# Mutating a nanobody against ribosomal protein L14e

The target is the archaeal 50S ribosomal protein L14e.

Target sequence: MIDAGRVCTKKTGRDTGERCVIINVLDDTFVEIVTKGRKQARKVNISHLVPLDQTVDPKSEEQIKAALSTA

Starting nanobody, numbered sequentially along the chain: QVQLVESGGGLVQAGDSLRVSCAGSGFIMSLYDMGWFRQAPGKEREFVASITTDGTTKYADSVRGRFTISRDNAESMMYLQMNSLKPEDTAVYYCAARSGYDYDTTKEENYHYWGQGTQVTVSS

Here is the predicted structure of the unmutated complex.
């Protein structure tokens, strides 16, 4: 399920397999994500993401940081 | 829902200072580049100033040296300090936010979130 707070992995791009968190859903095609290596929100196509069974509060910097850590 | 709300506009005299504010809610402001744009009556909206997530600022040539953009991410606030105001600065001032780091911060089409504006009027 694609929703704000969803933890995903990236299918394609320079960071394939990297964990990310959806910060905001823009429309049926695009969302904004953050990653550990790129903390600025970025617009990406939903089709480039694999949703995981984990969600966090998209307004909590601490939860987002924890989810992006593989620890 | 992301919301941006400007405040602090008003009527001032040429040479005066005024600070306008932008309150953000529904998002983590520190993750976004922020900007100020303005629109005078009968004109297209134009870039005024921007501040990136890492604090880098840009200014339109017409305001450089007079205006200062700043942000307080902890309070979800952005500010525009406007000094030495001129009648030409009369406009509705809009705050805006954008995602992505690869795009030009001076172009309004690169900003996804917009406030409703605050009127600044500078009389001579």
């Amino acid at each position: 399920m694609i929703d704000a707070g969803r933890v995903c992995t990236k299918k394609t791009g320079r960071d394939t397999g990297e964990r990310c968190v959806i910060i905001n859903v823009l429309d049926d095609t695009f969302v904004e994500i953050v990653t550990k290596g790129r903390k600025q929100a970025r617009k990406v196509n939903i089709s480039h993401l694999v949703p995981l069974d984990q969600t966090v509060d998209p307004k909590s910097e601490e939860q987002i940081k924890a989810a992006l850590s593989t620890a | 829902q992301v919301q941006l709300v400007e405040s602090g506009g008003g009527l001032v005299q040429a040479g005066d200072s005024l600070r306008v504010s932008c309150a953000g809610s529904g998002f983590i402001m520190s993750l976004y580049d922020m900007g100020w744009f303005r629109q005078a009556p009968g004109k297209e909206r134009e870039f005024v100033a921007s501040i990136t997530t890492d604090g880098t600022t840009k200014y339109a040539d017409s305001v450089r040296g007079r205006f200062t953009i700043s942000r307080d991410n902890a309070e979800s606030m952005m500010y525009l300090q406007m000094n030495s105001l001129k009648p030409e600065d009369t406009a509705v001032y809009y705050c805006a936010a954008r995602s992505g780091y690869d795009y030009d911060t001076t172009k309004e089409e690169n900003y996804h979130y917009w406030g409703q504006g605050t009127q600044v009027t500078v009389s001579s």

All structures and effects on binding here are computed, reflecting a prediction model's judgment of the interface rather than any measurement.

## CDR1 and CDR3 around target E32 and E61

What does L31D/S99A do to the starting design? In the binder's CDR1, L31 rests against target I23 and V34 and shares a backbone hydrogen bond with A41. In CDR3, S99 hydrogen-bonds to target E32 and touches A41.

Result: Predicted affinity decreases sharply, and the mutant has no reliable pose. A charge on a hydrophobic patch and the loss of the serine hydroxyl are both plausible causes.

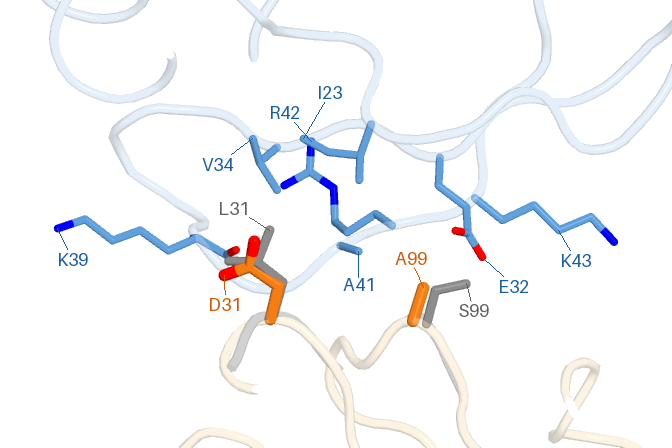
L31D/S99A overlaid on the earlier pose near target I23, E32 and V34, with old side chains gray, new ones orange and target residues blue. Dashes in these pictures mark polar contacts in a single prediction; the text follows the consensus of the predictions, so the two can differ.

How does S30T/S99H fare? Both binder serines hydrogen-bond to target glutamates, S30 in CDR1 to E61 and S99 to E32.

Result: The pair is predicted to be very damaging, leaving the binder's placement uncertain. Histidine may be too large for the space beside target E32, though the threonine could also contribute.

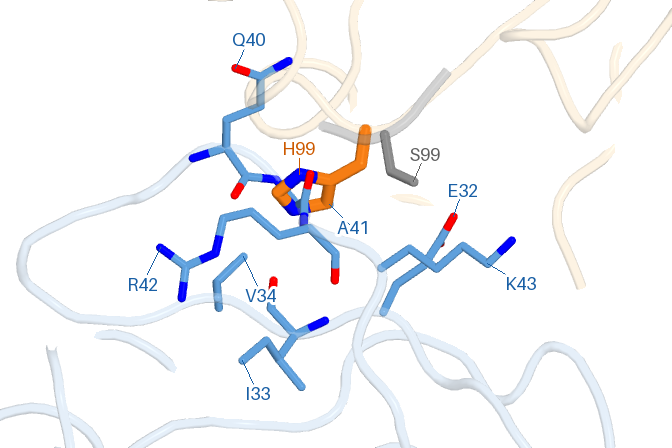
S99H overlaid on the earlier pose near target E32, A41 and K43.

What follows from I28L/Y32N in CDR1? Binder I28 lies against target K59 and E61, while binder Y32 hydrogen-bonds to target E32 and leans on both it and A41.

Result: There is a large decrease in predicted affinity, with no dependable pose. Asparagine is probably too short to replace the ring and its hydroxyl, but its effect is not isolated.

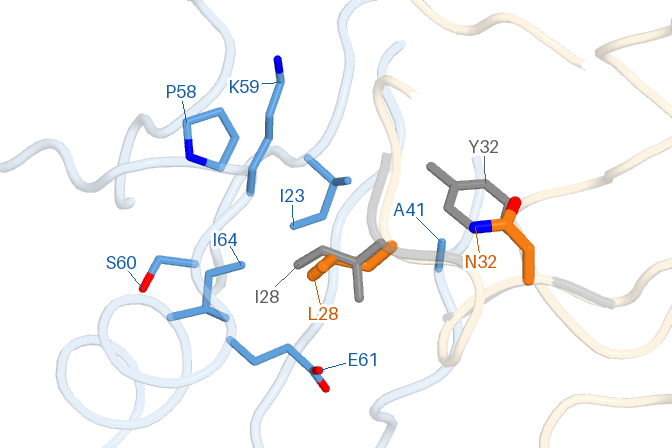
I28L/Y32N overlaid on the earlier pose near target A41, K59 and E61.

What about G26N/I28S/Y113L? In CDR1, G26 grazes target K59, and I28 contacts K59 and E61. In CDR3, Y113 hydrogen-bonds to target N24 and E32.

Result: This mutant is predicted to be severely damaging and cannot be placed with confidence. Leucine lacks tyrosine's hydrogen-bonding group and serine offers little packing surface, so either may be responsible.

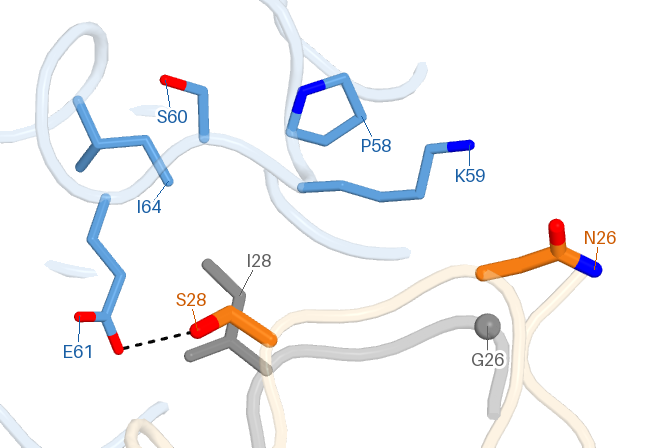
G26N/I28S beside target K59, S60 and E61.

## The target's I23 and V34 patch and its surroundings

How does I28M/L31Y compare? Binder I28 meets target K59 and E61, and binder L31 covers target I23 and V34.

Result: The mutations are predicted to be tolerated, with about no change, so the starting design remains the current lead. M28 also touches target S60, and Y31 keeps leucine's contacts while reaching target I64. Binder Y32 gains target I23, but S99 stops packing against target E32. The patch apparently has room for a ring.

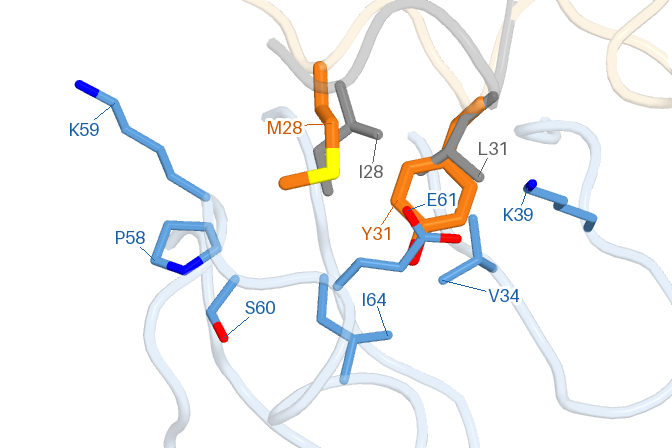
I28M/L31Y near target V34, K59, S60 and I64.

What happens with L31N/Y113W? Binder L31 sits on the target's hydrophobic patch, and Y113 bonds to target N24 and E32.

Result: Predicted affinity decreases steeply, and no convincing pose emerges. Polar asparagine probably suits the patch poorly, while tryptophan adds bulk and lacks the tyrosine hydroxyl.

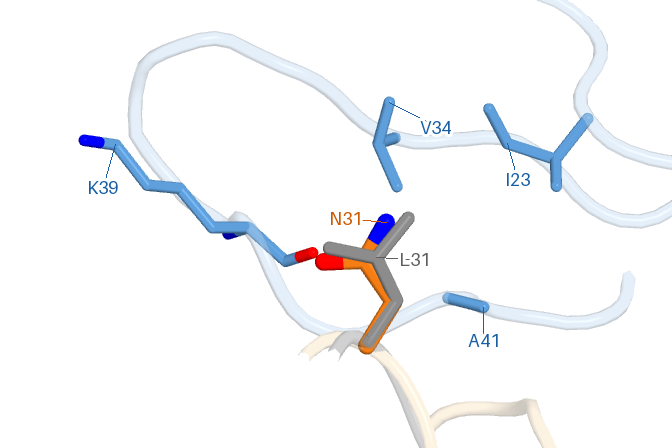
L31N overlaid on the earlier pose near target I23, V34 and A41.

Does L31V/S99M change the prediction? It replaces the binder leucine on target I23 and V34 and the serine bonded to target E32.

Result: The mutant is predicted to be damaging, and its contacts are uncertain. Valine stays hydrophobic but may not reach far enough, and methionine is unlikely to reproduce serine's bond.

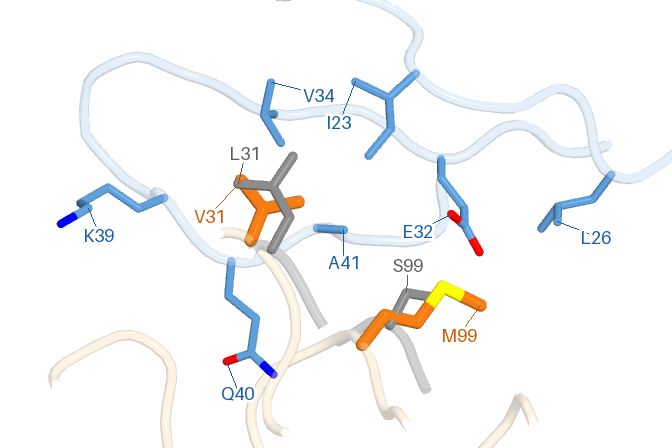
L31V/S99M near target I23, E32, V34 and A41.

What is the effect of I28F/Y32I/T53N? Binder I28 touches target K59 and E61, Y32 bonds to target E32, and T53 in CDR2 rests on target Q40.

Result: Predicted affinity decreases greatly, without a trustworthy pose. Isoleucine cannot supply the side-chain bond to target E32, a likely cost, although the other mutations may share the blame.

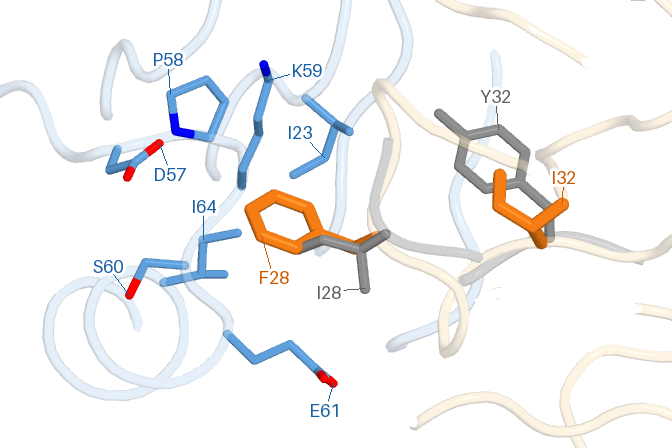
I28F/Y32I overlaid on the earlier pose near target I23, K59 and E61.

And S99F/Y101H, both in CDR3? S99 bonds to target E32, and Y101 lies along target Q40 and R42.

Result: A decrease in affinity is predicted, and the pose is unresolved. Phenylalanine may crowd a small polar site, while histidine offers less ring surface than tyrosine.

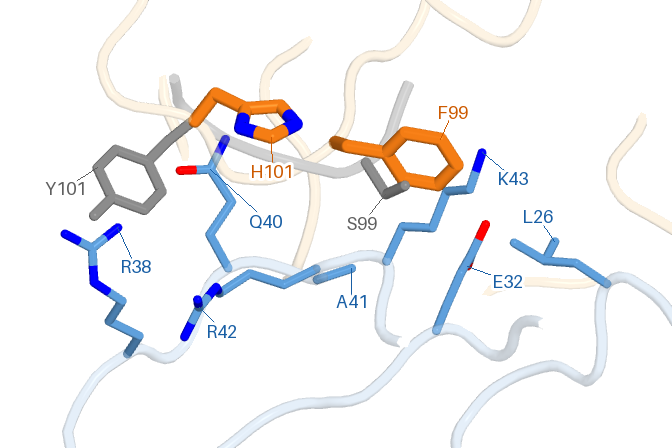
S99F/Y101H near target E32, Q40 and R42.

What comes of I28A/S30R/T53L? Binder I28 contacts target K59 and E61, S30 bonds to target E61, and T53 touches target Q40.

Result: The combination is predicted to be highly damaging, with no settled pose. Arginine could in principle pair with target E61, but its length, or the packing lost with alanine, may outweigh that attraction.

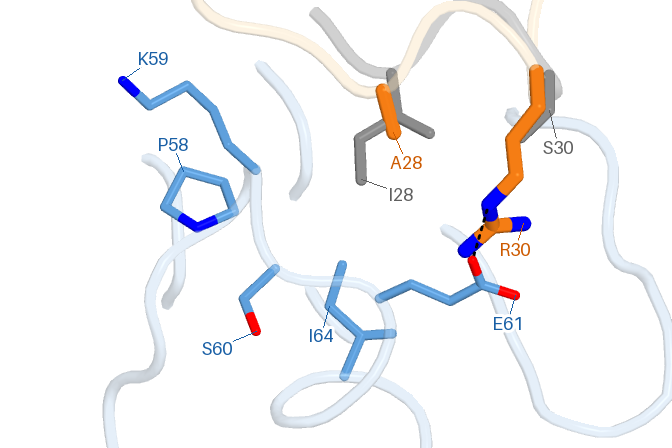
I28A/S30R beside target K59, E61 and I64.

How does L31Y/Y111W perform? Binder L31 contacts target I23, V34 and A41, whereas Y111 in CDR3 has no lasting contact with the target.

Result: Predicted affinity increases, and this mutant becomes the current lead. Y31 retains the old contacts and extends to E61 and I64 on the target helix. Binder Y32 gains target I23, S99 loses its packing on target E32, and W111 still makes no steady contact. Fuller coverage of the patch may help, but L31Y with I28M brings no gain, so tyrosine alone cannot take the credit.

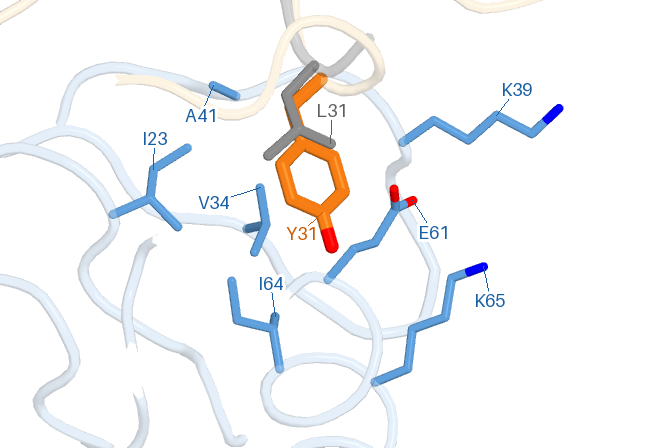
L31Y among target I23, V34, E61 and I64.

## The binder loops facing target Q40 and K59

What does Y31H/D33Y do to the current lead? Binder Y31 spans the target's patch and helix, and D33 in CDR1 hydrogen-bonds to target Q40.

Result: Predicted affinity decreases heavily, and the binder has no reliable placement. The smaller, more polar histidine may cover the patch less well, and tyrosine may crowd target Q40.

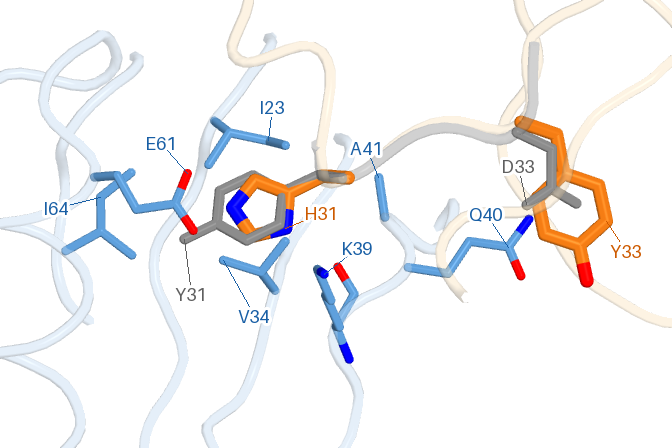
Y31H/D33Y near target I23, V34, Q40 and I64.

Where does G26D/I28V/D33S take the design? Binder G26 now has no steady contact, I28 touches target K59 and E61, and D33 bonds to target Q40.

Result: The mutant is predicted to be advantageous, and all three mutations carry forward. D26 forms a salt bridge with target K59, while V28 and S33 preserve their predecessors' contacts. Binder Y31 also touches target K39, and S99 packs against target E32 again. The new charge pair is a plausible reason, though it is not tested alone.

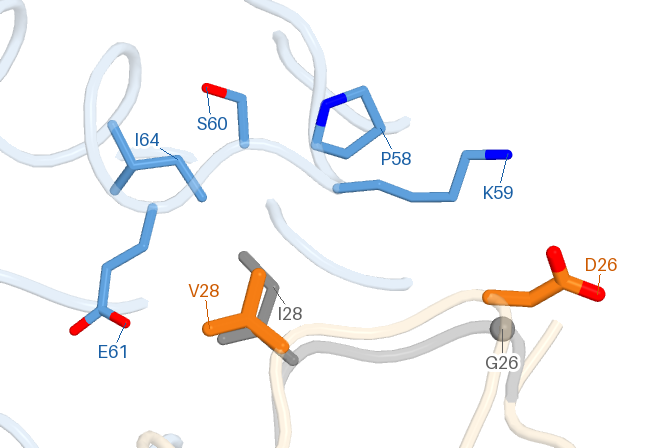
G26D/I28V beside target K59, S60 and E61.

What if the aromatics change, as in Y32W/Y101R/Y113S? Binder Y32 contacts target I23, E32 and A41. Y101 touches target R38 and Q40, bonding to the latter's backbone, and Y113 bonds to target N24 and E32.

Result: Predicted affinity decreases. W32 keeps tyrosine's contacts and adds target N24, but R101 has no steady partner and S113 only brushes target N24 and L26. Binder S30 and Y31 both lose target E61. These losses seem to outweigh new contacts from binder V2 to target N24 and from S99 to target R42.

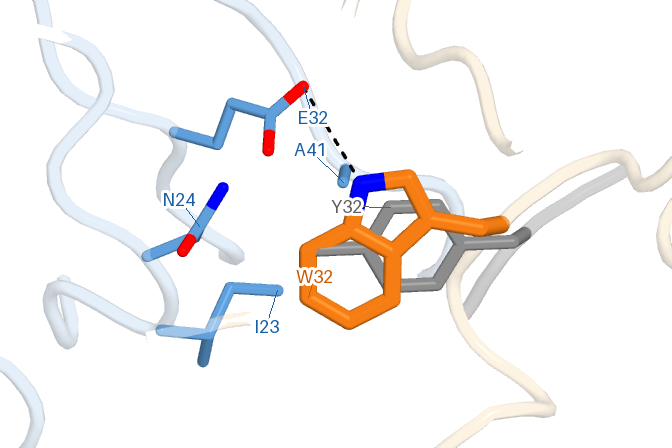
Y32W near target I23, N24, E32 and A41.

How does CDR1 respond to V28L/Y31F/Y32Q? V28 rests on target K59 and E61, Y31 covers the patch, and Y32 bonds to target E32 while touching I23 and A41.

Result: A large loss of affinity is predicted, with no credible pose. Losing the ring at binder position 32 may matter most, as with asparagine and isoleucine there, but the other mutations cannot be cleared.

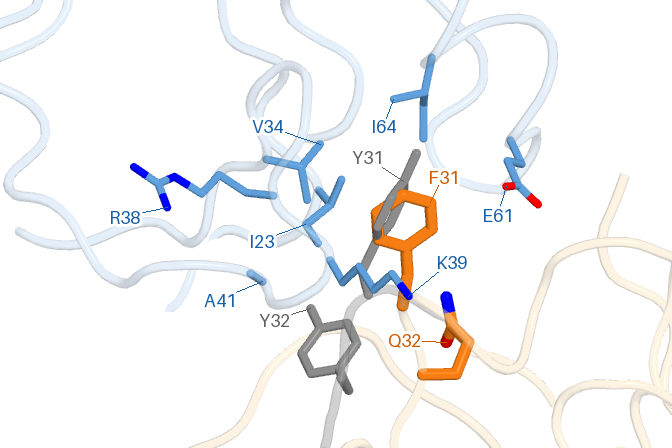
Y31F/Y32Q near target I23, V34, A41 and E61.

What does S30G/R98N/Y103I bring? Binder S30 bonds to target E61. In CDR3, R98 only skims target Q40, and Y103 has no persistent contact.

Result: These mutations are predicted to be damaging. G30 loses the bond and merely grazes target K39, while I103 remains without a partner. The backbones of binder N98 and S33 gain bonds to target Q40, and Y101 meets target R42. The missing serine bond, or a more flexible CDR1, may cost more than these additions return.

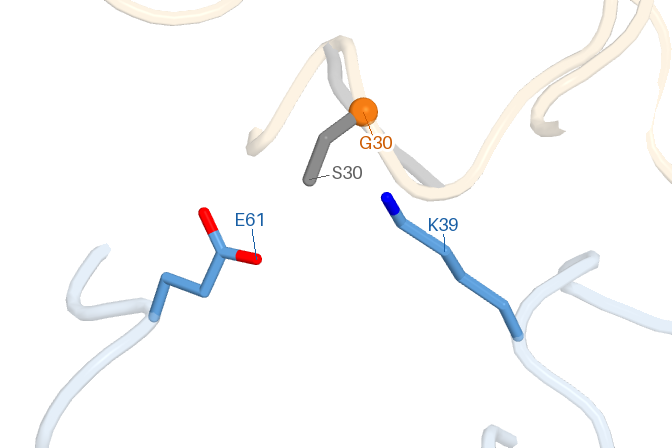
S30G with target K39 and E61.

## CDR2 and CDR3 along target Q40 to K43

What is predicted for T53V/G55L/H112D? Binder T53 touches target Q40. Neither G55 in CDR2 nor H112 in CDR3 has a steady contact in the current lead.

Result: Predicted affinity increases, making this mutant the current lead. D112 forms a salt bridge with target K43, despite lying near the like charge of target E32. V53 still touches target Q40, L55 has no steady partner, and binder D26 now also packs against target K59. The salt bridge probably outweighs the repulsion, although the CDR2 mutations may contribute.

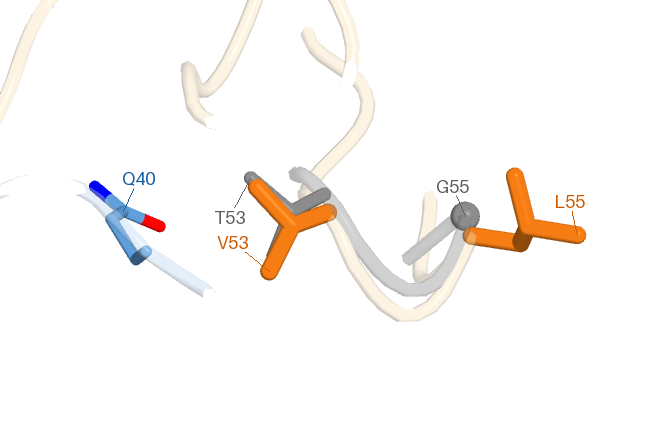
T53V/G55L with target Q40.

How does Y31H/G100H affect the interface? Binder Y31 lies on target I23, V34, E61 and I64, and the backbone of G100 in CDR3 hydrogen-bonds to target Q40 and A41.

Result: The pair is predicted to be strongly damaging. H31 loses target I64, though it adds bonds to target E61 and the K39 backbone. H100 loses glycine's bonds and scarcely meets the target. Binder D112 loses its salt bridge, and D26 its packing on target K59. A side chain at position 100 probably disrupts the close backbone fit, but Y31H may also hurt.

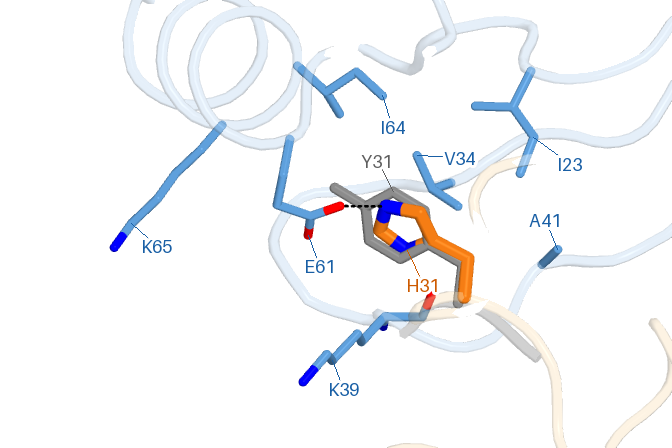
Y31H near target I23, V34, K39, E61 and I64.

## The whole interface

The best design overall carries G26D/I28V/L31Y/D33S/T53V/G55L/Y111W/H112D. Its predicted affinity is far higher than the starting design's, and its interface is modelled with confidence.

Final sequence: QVQLVESGGGLVQAGDSLRVSCAGSDFVMSYYSMGWFRQAPGKEREFVASITVDLTTKYADSVRGRFTISRDNAESMMYLQMNSLKPEDTAVYYCAARSGYDYDTTKEENWDYWGQGTQVTVSS

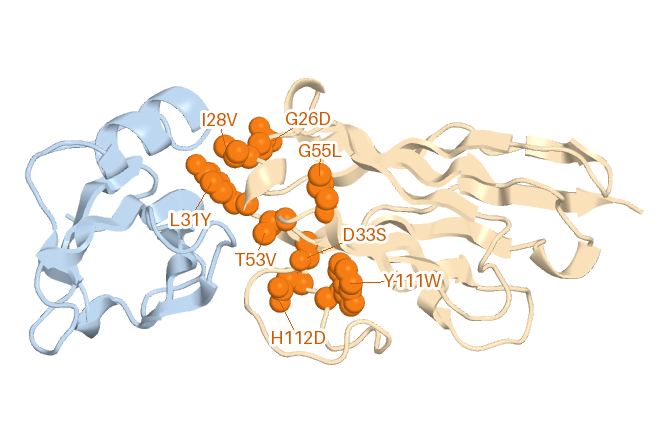
The final complex, with the target pale blue, the binder pale orange and side chains that differ from the start as orange spheres.

What does this target want from a binder? Because every mutant combines mutations, preferences at single positions are inferences. At the center, the predictions favor aromatic residues in CDR1: Y31 across target I23, V34 and I64, and Y32 bonded to target E32. In CDR3, they favor a small hydroxyl-bearing S99 and a longer Y113 around that same glutamate, with Y101 against target Q40. Binder G100 and the backbone of position 31 pair with the backbone of target A41.

At the edges, the predictions favor acidic side chains facing lysines, with binder D26 opposite target K59 and D112 opposite target K43. Small polar residues at binder positions 30 and 33 bond to target E61 and Q40, and compact branched ones suffice at 28 and 53.

The predictions disfavor mutants with small or strongly polar residues at binder position 31, no ring at 32, bulk at 33, 99 or 100, or replacements for S30, Y101 or Y113.